The site on the addiction module toxin RelE poses a mixed chemical problem. A binder has to cover hydrophobic side chains where a helix lies beside a β-strand, satisfy that strand's exposed backbone, and accommodate the polar and charged residues around the rim. The binder here is a 121-residue nanobody. All structures and binding effects described are computed, not measured.

Target sequence: MIWQIALYTDEEGKCPVEEFLDSIPISHRAKILQRVQMLAEWGPNLPYPYSSQVEGALRELRAPYGKSQYRVLYYGDIHRVFVLLHAFRKQTDEIPEQEKQVARQRMQADQQEKGV

Starting nanobody: EVQLVESGGGTVQPGGSLRLSCEVSGTDVTSAINGWDRQAPGKQRELVATITPDGTTLYADSVKGRFAISRDKDKNTVYLEMNNLKPEDTAVYYCDVFWWDSRKGVFVKSWGQGTQVTVSS

Predicted structure:
């Protein structure tokens, strides 16, 4: 089955993941886009090292490029849509709590918008 | 609106070569992931090759070393060079694009109508 991929959009229509992708070099962006396509094709079965669980419903999509370690935090909603919540370049061994909190808040907002 | 038009299919003998072309409109070939899928009669559509905006390529194991994907951004065209063709390569080949549709807020995979490749003696 094919899962649809959406990006989280705030109340003002801004899309933080799109803004992040626009802010990085095209070669780095291409690596992230390749991982997004893999997520769409493989769905929930996308294995480590491409994806892994962060906490609860929150998962990370992993896109290394040279020394840069990119992450896109996402979740799967009730309609078989993966929602990309937050993208960043990982500077530490573990994902900082600040990045998880951003993704968690966006996930909760996205769920409320869908009326669950 | 994204449109894809494939050409270059045909019938060849085993060991032969073909070059498929795909003109892409409605998006820039350097801003999306382009690829080729194929579907043989009675089989599921399978990924053959992809090329990323920075030129990184990926191939199905069954075609590695025989097929090459490339693009020409001046013509907004994607190519698939197929060498040492085998009967099992017989299929309809689809050009595809995986792109961000900002109006809908989703990534979309779009296909052309396909072009027939037949490898037979």
């Amino acid at each position: 089955m094919i899962w649809q991929i959406a990006l989280y959009t705030d109340e003002e229509g801004k899309c933080p993941v799109e803004e992040f992708l626009d802010s990085i070099p095209i070669s780095h962006r291409a690596k992230i886009l390749q991982r997004v396509q893999m997520l769409a094709e493989w769905g929930p079965n996308l294995p480590y090292p491409y994806s892994s669980q962060v906490e609860g419903a929150l998962r990370e999509l992993r896109a290394p490029y040279g020394k840069s370690q990119y992450r896109v935090l996402y979740y799967g909603d009730i309609h078989r849509v993966f929602v990309l919540l937050h993208a960043f370049r990982k500077q530490t061994d573990e994902i900082p709590e600040q990045e998880k909190q951003v993704a968690r808040q966006r996930m909760q907002a996205d769920q409320q918008e869908k009326g669950v | 609106e994204v449109q894809l038009v494939e050409s270059g299919g045909g019938t060849v003998q085993p060991g032969g070569s073909l070059r498929l072309s795909c003109e892409v409109s409605g998006t820039d070939v350097t801003s999306a992931i382009n690829g080729w899928d194929r579907q043989a009669p009675g089989k599921q559509r399978e990924l053959v090759a992809t090329i990323t905006p920075d030129g990184t390529t990926l191939y199905a194991d069954s075609v590695k070393g025989r097929f090459a994907i490339s693009r020409d951004k001046d013509k907004n065209t994607v190519y698939l060079e197929m060498n040492n063709l085998k009967p099992e390569d017989t299929a309809v080949y689809y050009c595809d694009v995986f792109w961000w549709d900002s109006r809908k807020g989703v990534f979309v995979k779009s296909w052309g109508q396909g072009t027939q490749v037949t490898v037979s003696s």

Numbering is sequential along each chain and follows no antibody scheme. Mutations are always in the nanobody, and the residues they touch are the target's. At the outset, CDR3 pairs with the target's strand at I5 and L7, while CDR1 and CDR2 rest against the helix running from I26 to E41.

The first trial combines I33R, G105K and V106N. In CDR1, I33 packs against the target's L33, Q34 and Q37; in CDR3, G105 hydrogen-bonds backbone to backbone with L7, and V106 lies over Q4, I5 and A6. The combination is predicted to be affinity-reducing, and the starting design remains the running best. No reliable pose emerges. Putting polar groups on two packing positions may be responsible, but the mutations cannot be separated.

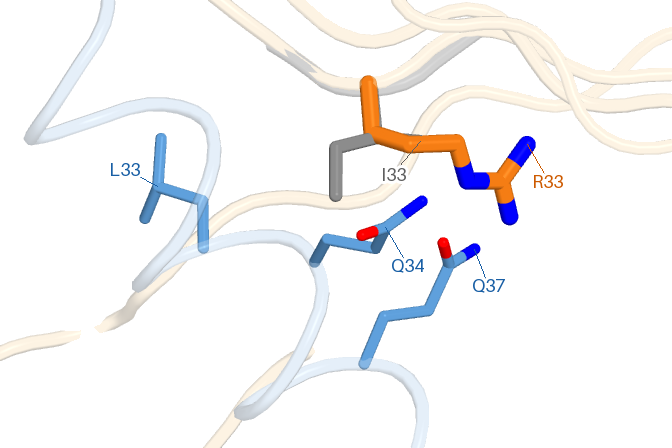
I33R overlaid on the earlier pose near L33, Q34 and Q37, with the old side chain gray, the new one orange and target residues blue. In every panel, a dashed line is a polar contact in that particular model; the text goes by what most predictions agree on, which may be fewer bonds.

Next comes W100L in CDR3, where the tryptophan packs against L7 and E18 and hydrogen-bonds to E18. In the calculations, it appears to boost binding greatly, and it joins the running best. Leucine keeps the packing and the binder's S102 takes over hydrogen bonding to E18, although V106 loses touch with I5. A smaller side chain probably lets the loop settle more comfortably.

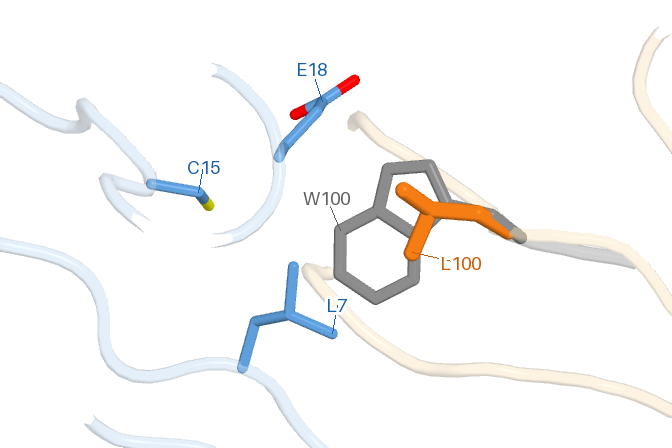
W100L with target L7, C15 and E18.

The third trial makes D54Y, G105I and F107W. D54 in CDR2 touches I26 and S27, G105 pairs with L7, and F107 pairs with the backbone of I5 while its ring sits among I5, L7, L33 and V36. As a result of these mutations, predicted affinity falls sharply. The model cannot place the variant with confidence; since every replacement is larger, crowding is a plausible cause.

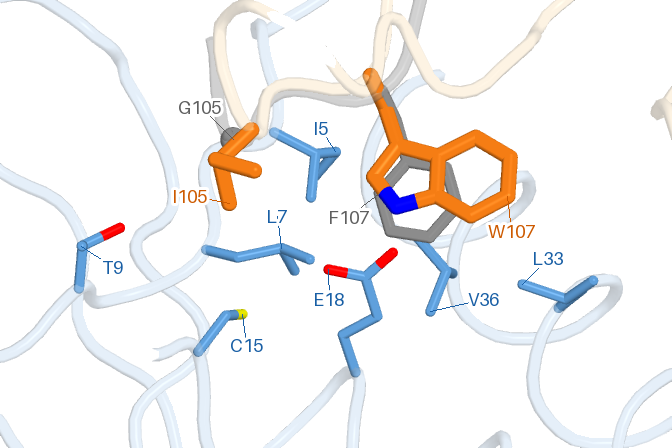
F107W and G105I with target I5, L7, L33, V36 and nearby residues.

F98G, G105S and F107T follow. F98 in CDR3 covers V36, Q37 and A40, beside the strand-pairing G105 and F107. Should these be adopted, the target is expected to be held far more weakly. The nanobody changes pose: G98 makes a backbone hydrogen bond to Q37, S105 only grazes I5 and L7, and T107 skims Q37, A40 and E41. Removing both rings probably leaves too little to anchor CDR3.

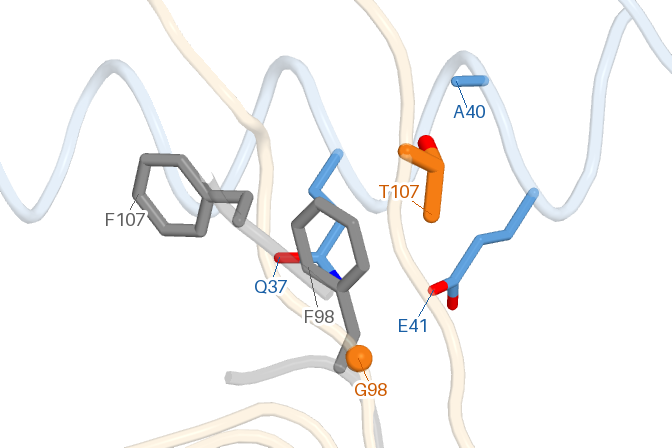
F107T and F98G near target Q37, A40 and E41, with the old binder overlaid on the new pose.

The fifth trial takes G105K alone, replacing the glycine that bonds to L7. It comes out as affinity-neutral in the prediction and is not kept. Lysine preserves the backbone bond, lies along T9 and C15 and forms a salt bridge with E18. Meanwhile the binder's P53 loses L33 and D54 loses I26, so gains at one end may be offset at the other.

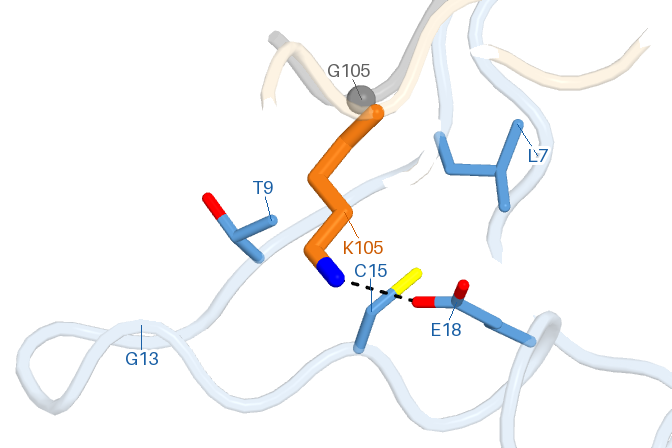
G105K with target L7, T9, G13, C15 and E18.

T52L replaces a CDR2 threonine that packs against Q34. By the model's account, it compromises binding severely. Leucine still touches Q34, but P53 and D54 again lose L33 and I26. The same losses accompanied a neutral result with G105K, so the contacts do not explain the size of this drop.

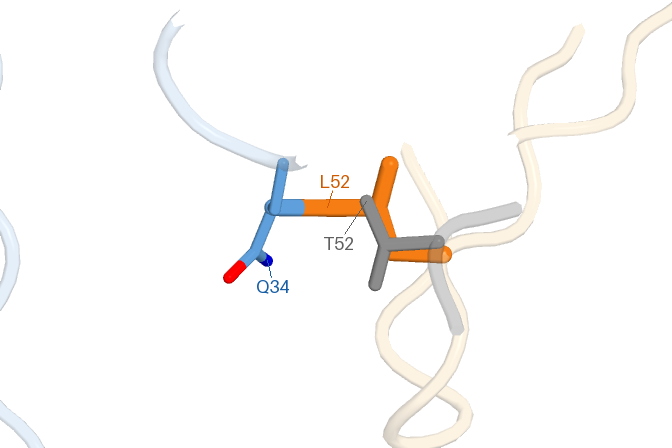
T52L beside target Q34, with the old binder overlaid on the new pose.

The seventh trial joins D54I, F98I and F107G, altering the contact with I26 and S27 and both rings on the hydrophobic patch. Computed affinity decreases steeply, and no dependable pose is found. Glycine would leave the space among I5, L7, L33 and V36 empty, a likely contributor.

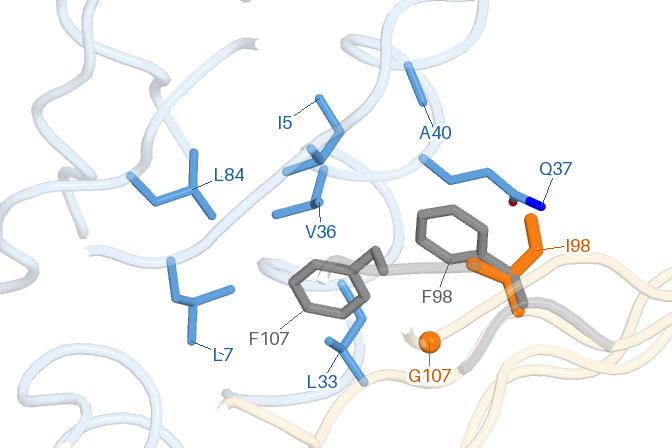
F107G and F98I overlaid on the earlier pose, near target I5, L7, L33, V36, Q37, A40 and L84.

I33T changes only the CDR1 isoleucine lying against the target's L33, Q34 and Q37. With it, the target is predicted to be held much more weakly. Threonine hydrogen-bonds to Q37, but the packing is gone and the pose differs. Nonpolar bulk here seems to seat the nanobody on the helix in a way the hydrogen bond cannot.

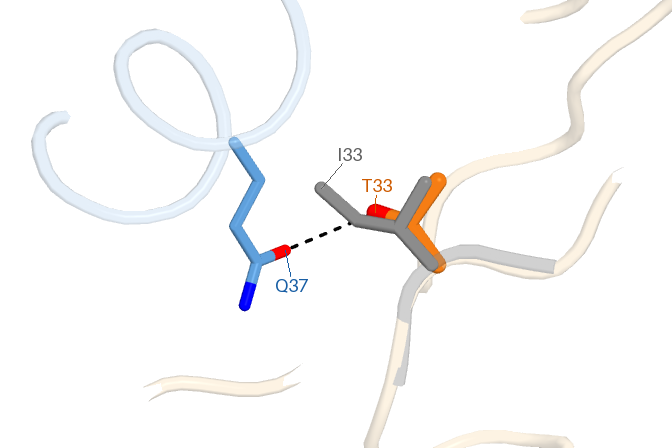
I33T beside target Q37, with the old binder overlaid on the new pose.

The ninth trial is S102R, at the CDR3 serine that hydrogen-bonds to E18. The prediction marks it as affinity-enhancing, and it is carried forward. Arginine packs against E18 and forms salt bridges with E18 and D22. These acids lie a helical turn apart, and a long, positively charged side chain seems well suited to spanning them.

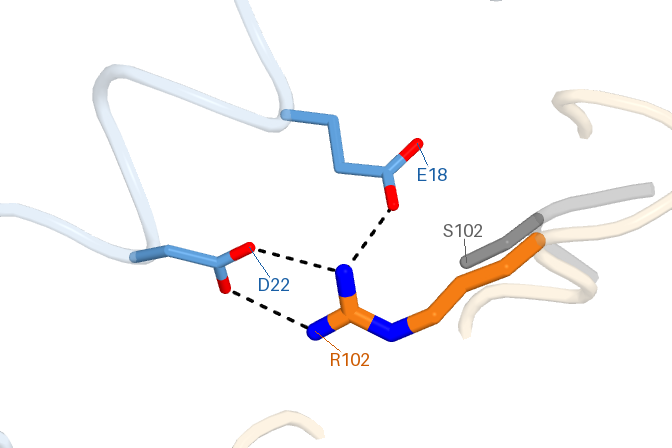
S102R with target E18 and D22.

R102A then trims that arginine, which touches E18 and D22, to a methyl group. It appears to compromise modelled binding heavily, so arginine stays. Alanine scarcely reaches E18, and the binder's T30 also loses its contacts with I26 and R29. Offering neither serine's hydroxyl nor arginine's charge, alanine presumably leaves the acids without a partner.

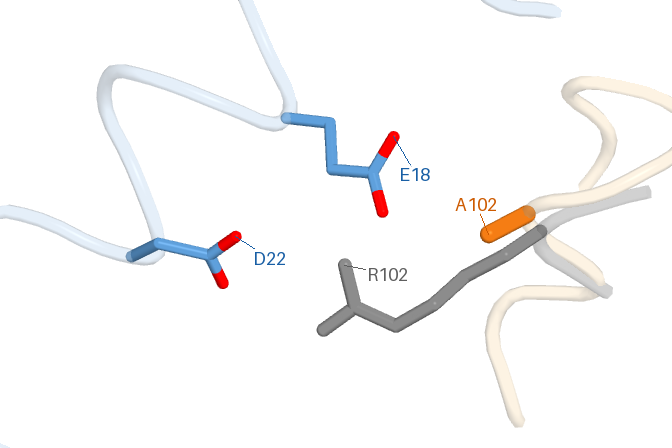
R102A with target E18 and D22.

The eleventh trial combines T52N, T56S and F98V. T52 now rests on A30 and Q34, T56 only brushes Q34, and F98 covers V36, Q37 and A40. Predicted affinity drops a long way, and the placement becomes uncertain. Valine may be too short to replace the ring, though the CDR2 mutations could also contribute.

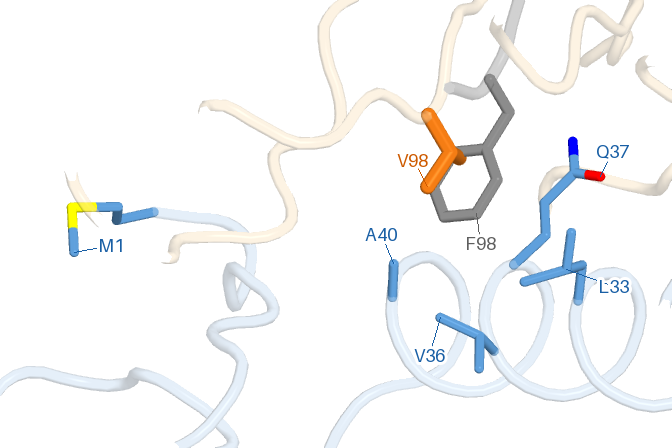
F98V with target M1, L33, V36, Q37 and A40.

S31V, F98M and F107V come next. S31 in CDR1 lies just within reach of D22, R29 and L33, while the phenylalanines cover the patch around V36. Should this set be adopted, the expected hold on the target is far weaker. No convincing pose results. Both ring replacements are hydrophobic, which hints that size and shape matter too.

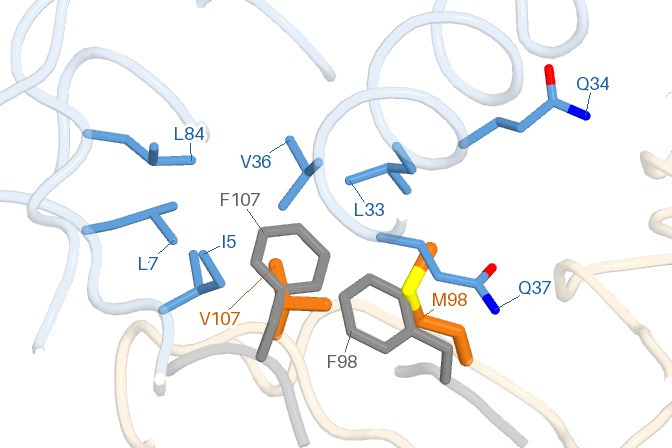
F107V and F98M with target I5, L7, L33, V36, Q37 and nearby residues.

The thirteenth trial brings together T52L, G55D and G105K. T52 touches A30 and Q34, G55 has no persistent contact, and G105 pairs with L7. The set is computed to be affinity-enhancing, and all three enter the running best. L52 keeps threonine's partners, D55 makes no lasting contact, and K105 retains the backbone bond while adding packing on T9, C15 and E18 and a salt bridge to E18. The binder's I33 loses Q34, and P53 loses L33.

Before R102 was present, T52L alone was strongly unfavorable and G105K alone neutral. Their effects seem to depend on context, and no single mutation can take the credit.

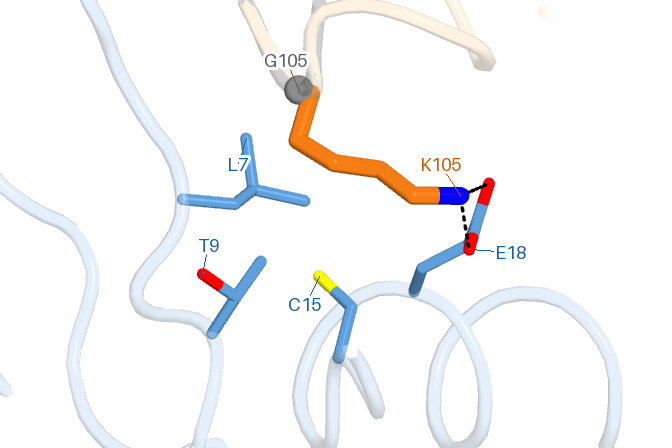
G105K with target L7, T9, C15 and E18.

T30G removes a CDR1 side chain from a residue that packs on I26 and hydrogen-bonds to R29. In the model it appears to be neutral, and threonine is retained. Glycine merely brushes I26 and loses the bonds to R29, suggesting that these rim contacts are worth little.

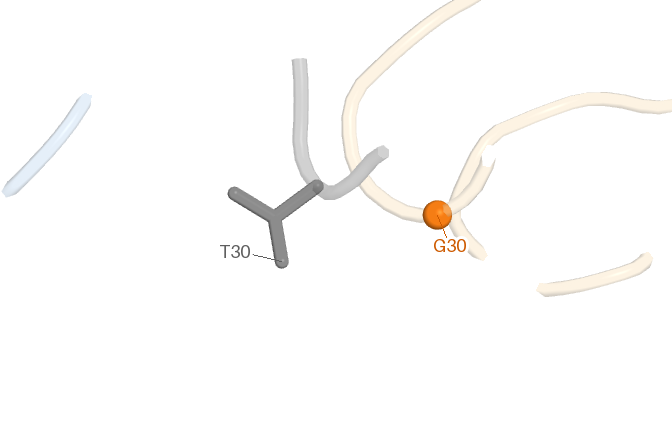
T30G, with the old binder overlaid on the new pose and no target residue close enough to draw.

D54I, now on its own, replaces the aspartate lying against I26, S27 and A30. As a result, predicted affinity decreases. Isoleucine touches the same residues, but T30 loses its packing on I26 and its backbone bond to R29, and L52 loses A30. The branched side chain may nudge its neighbors off the helix.

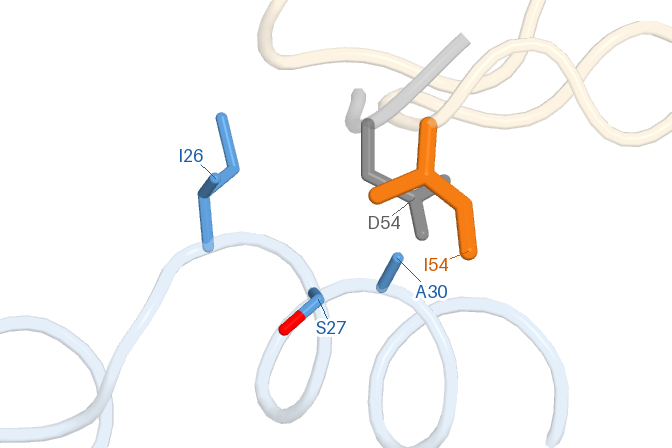
D54I with target I26, S27 and A30.

The sixteenth trial makes S31W, F98V and K105I. S31 is marginal at the interface, F98 covers V36, Q37 and A40, and K105 engages L7, T9, C15 and E18. With these in place, the target is predicted to be held far more weakly. No trustworthy pose is obtained; added bulk, the missing ring and the lost charge could each play a part.

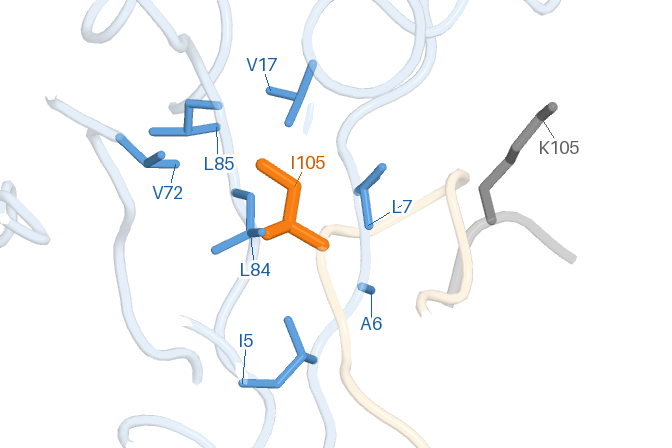
K105I overlaid on the earlier pose, near target I5, A6, L7 and surrounding residues.

The best design overall comes from the thirteenth trial and carries T52L, G55D, W100L, S102R and G105K. Its interface is modelled with confidence, and its predicted binding is far better than that of the starting design.

Final nanobody: EVQLVESGGGTVQPGGSLRLSCEVSGTDVTSAINGWDRQAPGKQRELVATILPDDTTLYADSVKGRFAISRDKDKNTVYLEMNNLKPEDTAVYYCDVFWLDRRKKVFVKSWGQGTQVTVSS

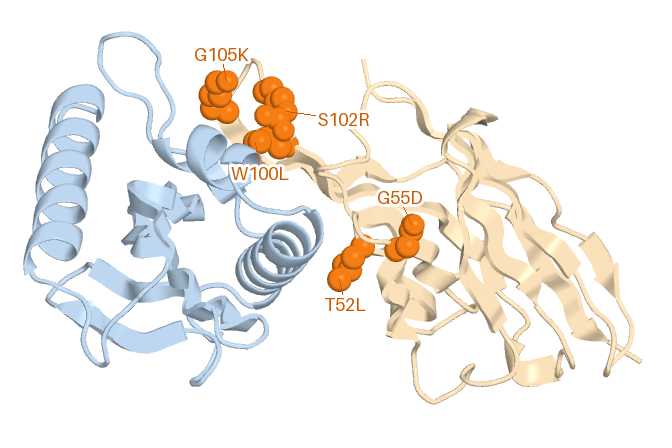
The final complex, with the target pale blue, the binder pale orange and side chains that differ from the start shown as orange spheres.

For this target, the predictions favor a hydrophobic center, with the binder's I33 on the helix and F98 and F107 over the patch formed by the target's I5, L7, L33, V36 and A40. Every variant replacing either phenylalanine fares much worse, although neither is changed alone. Positions 105 and 107 maintain backbone pairing with the target's strand, and leucine is preferred to tryptophan at 100.

At the acidic rim, the predictions favor arginine at 102, reaching the target's E18 and D22. Lysine at 105 also reaches E18 but improves the design only alongside other mutations, as does leucine at 52; the binder's K109 pairs with E41, though its value is untested. The side chain at binder position 30 seems dispensable. The changes to avoid are a small polar residue at 33, alanine at 102, isoleucine in place of aspartate at 54 and, probably, loss of either aromatic ring.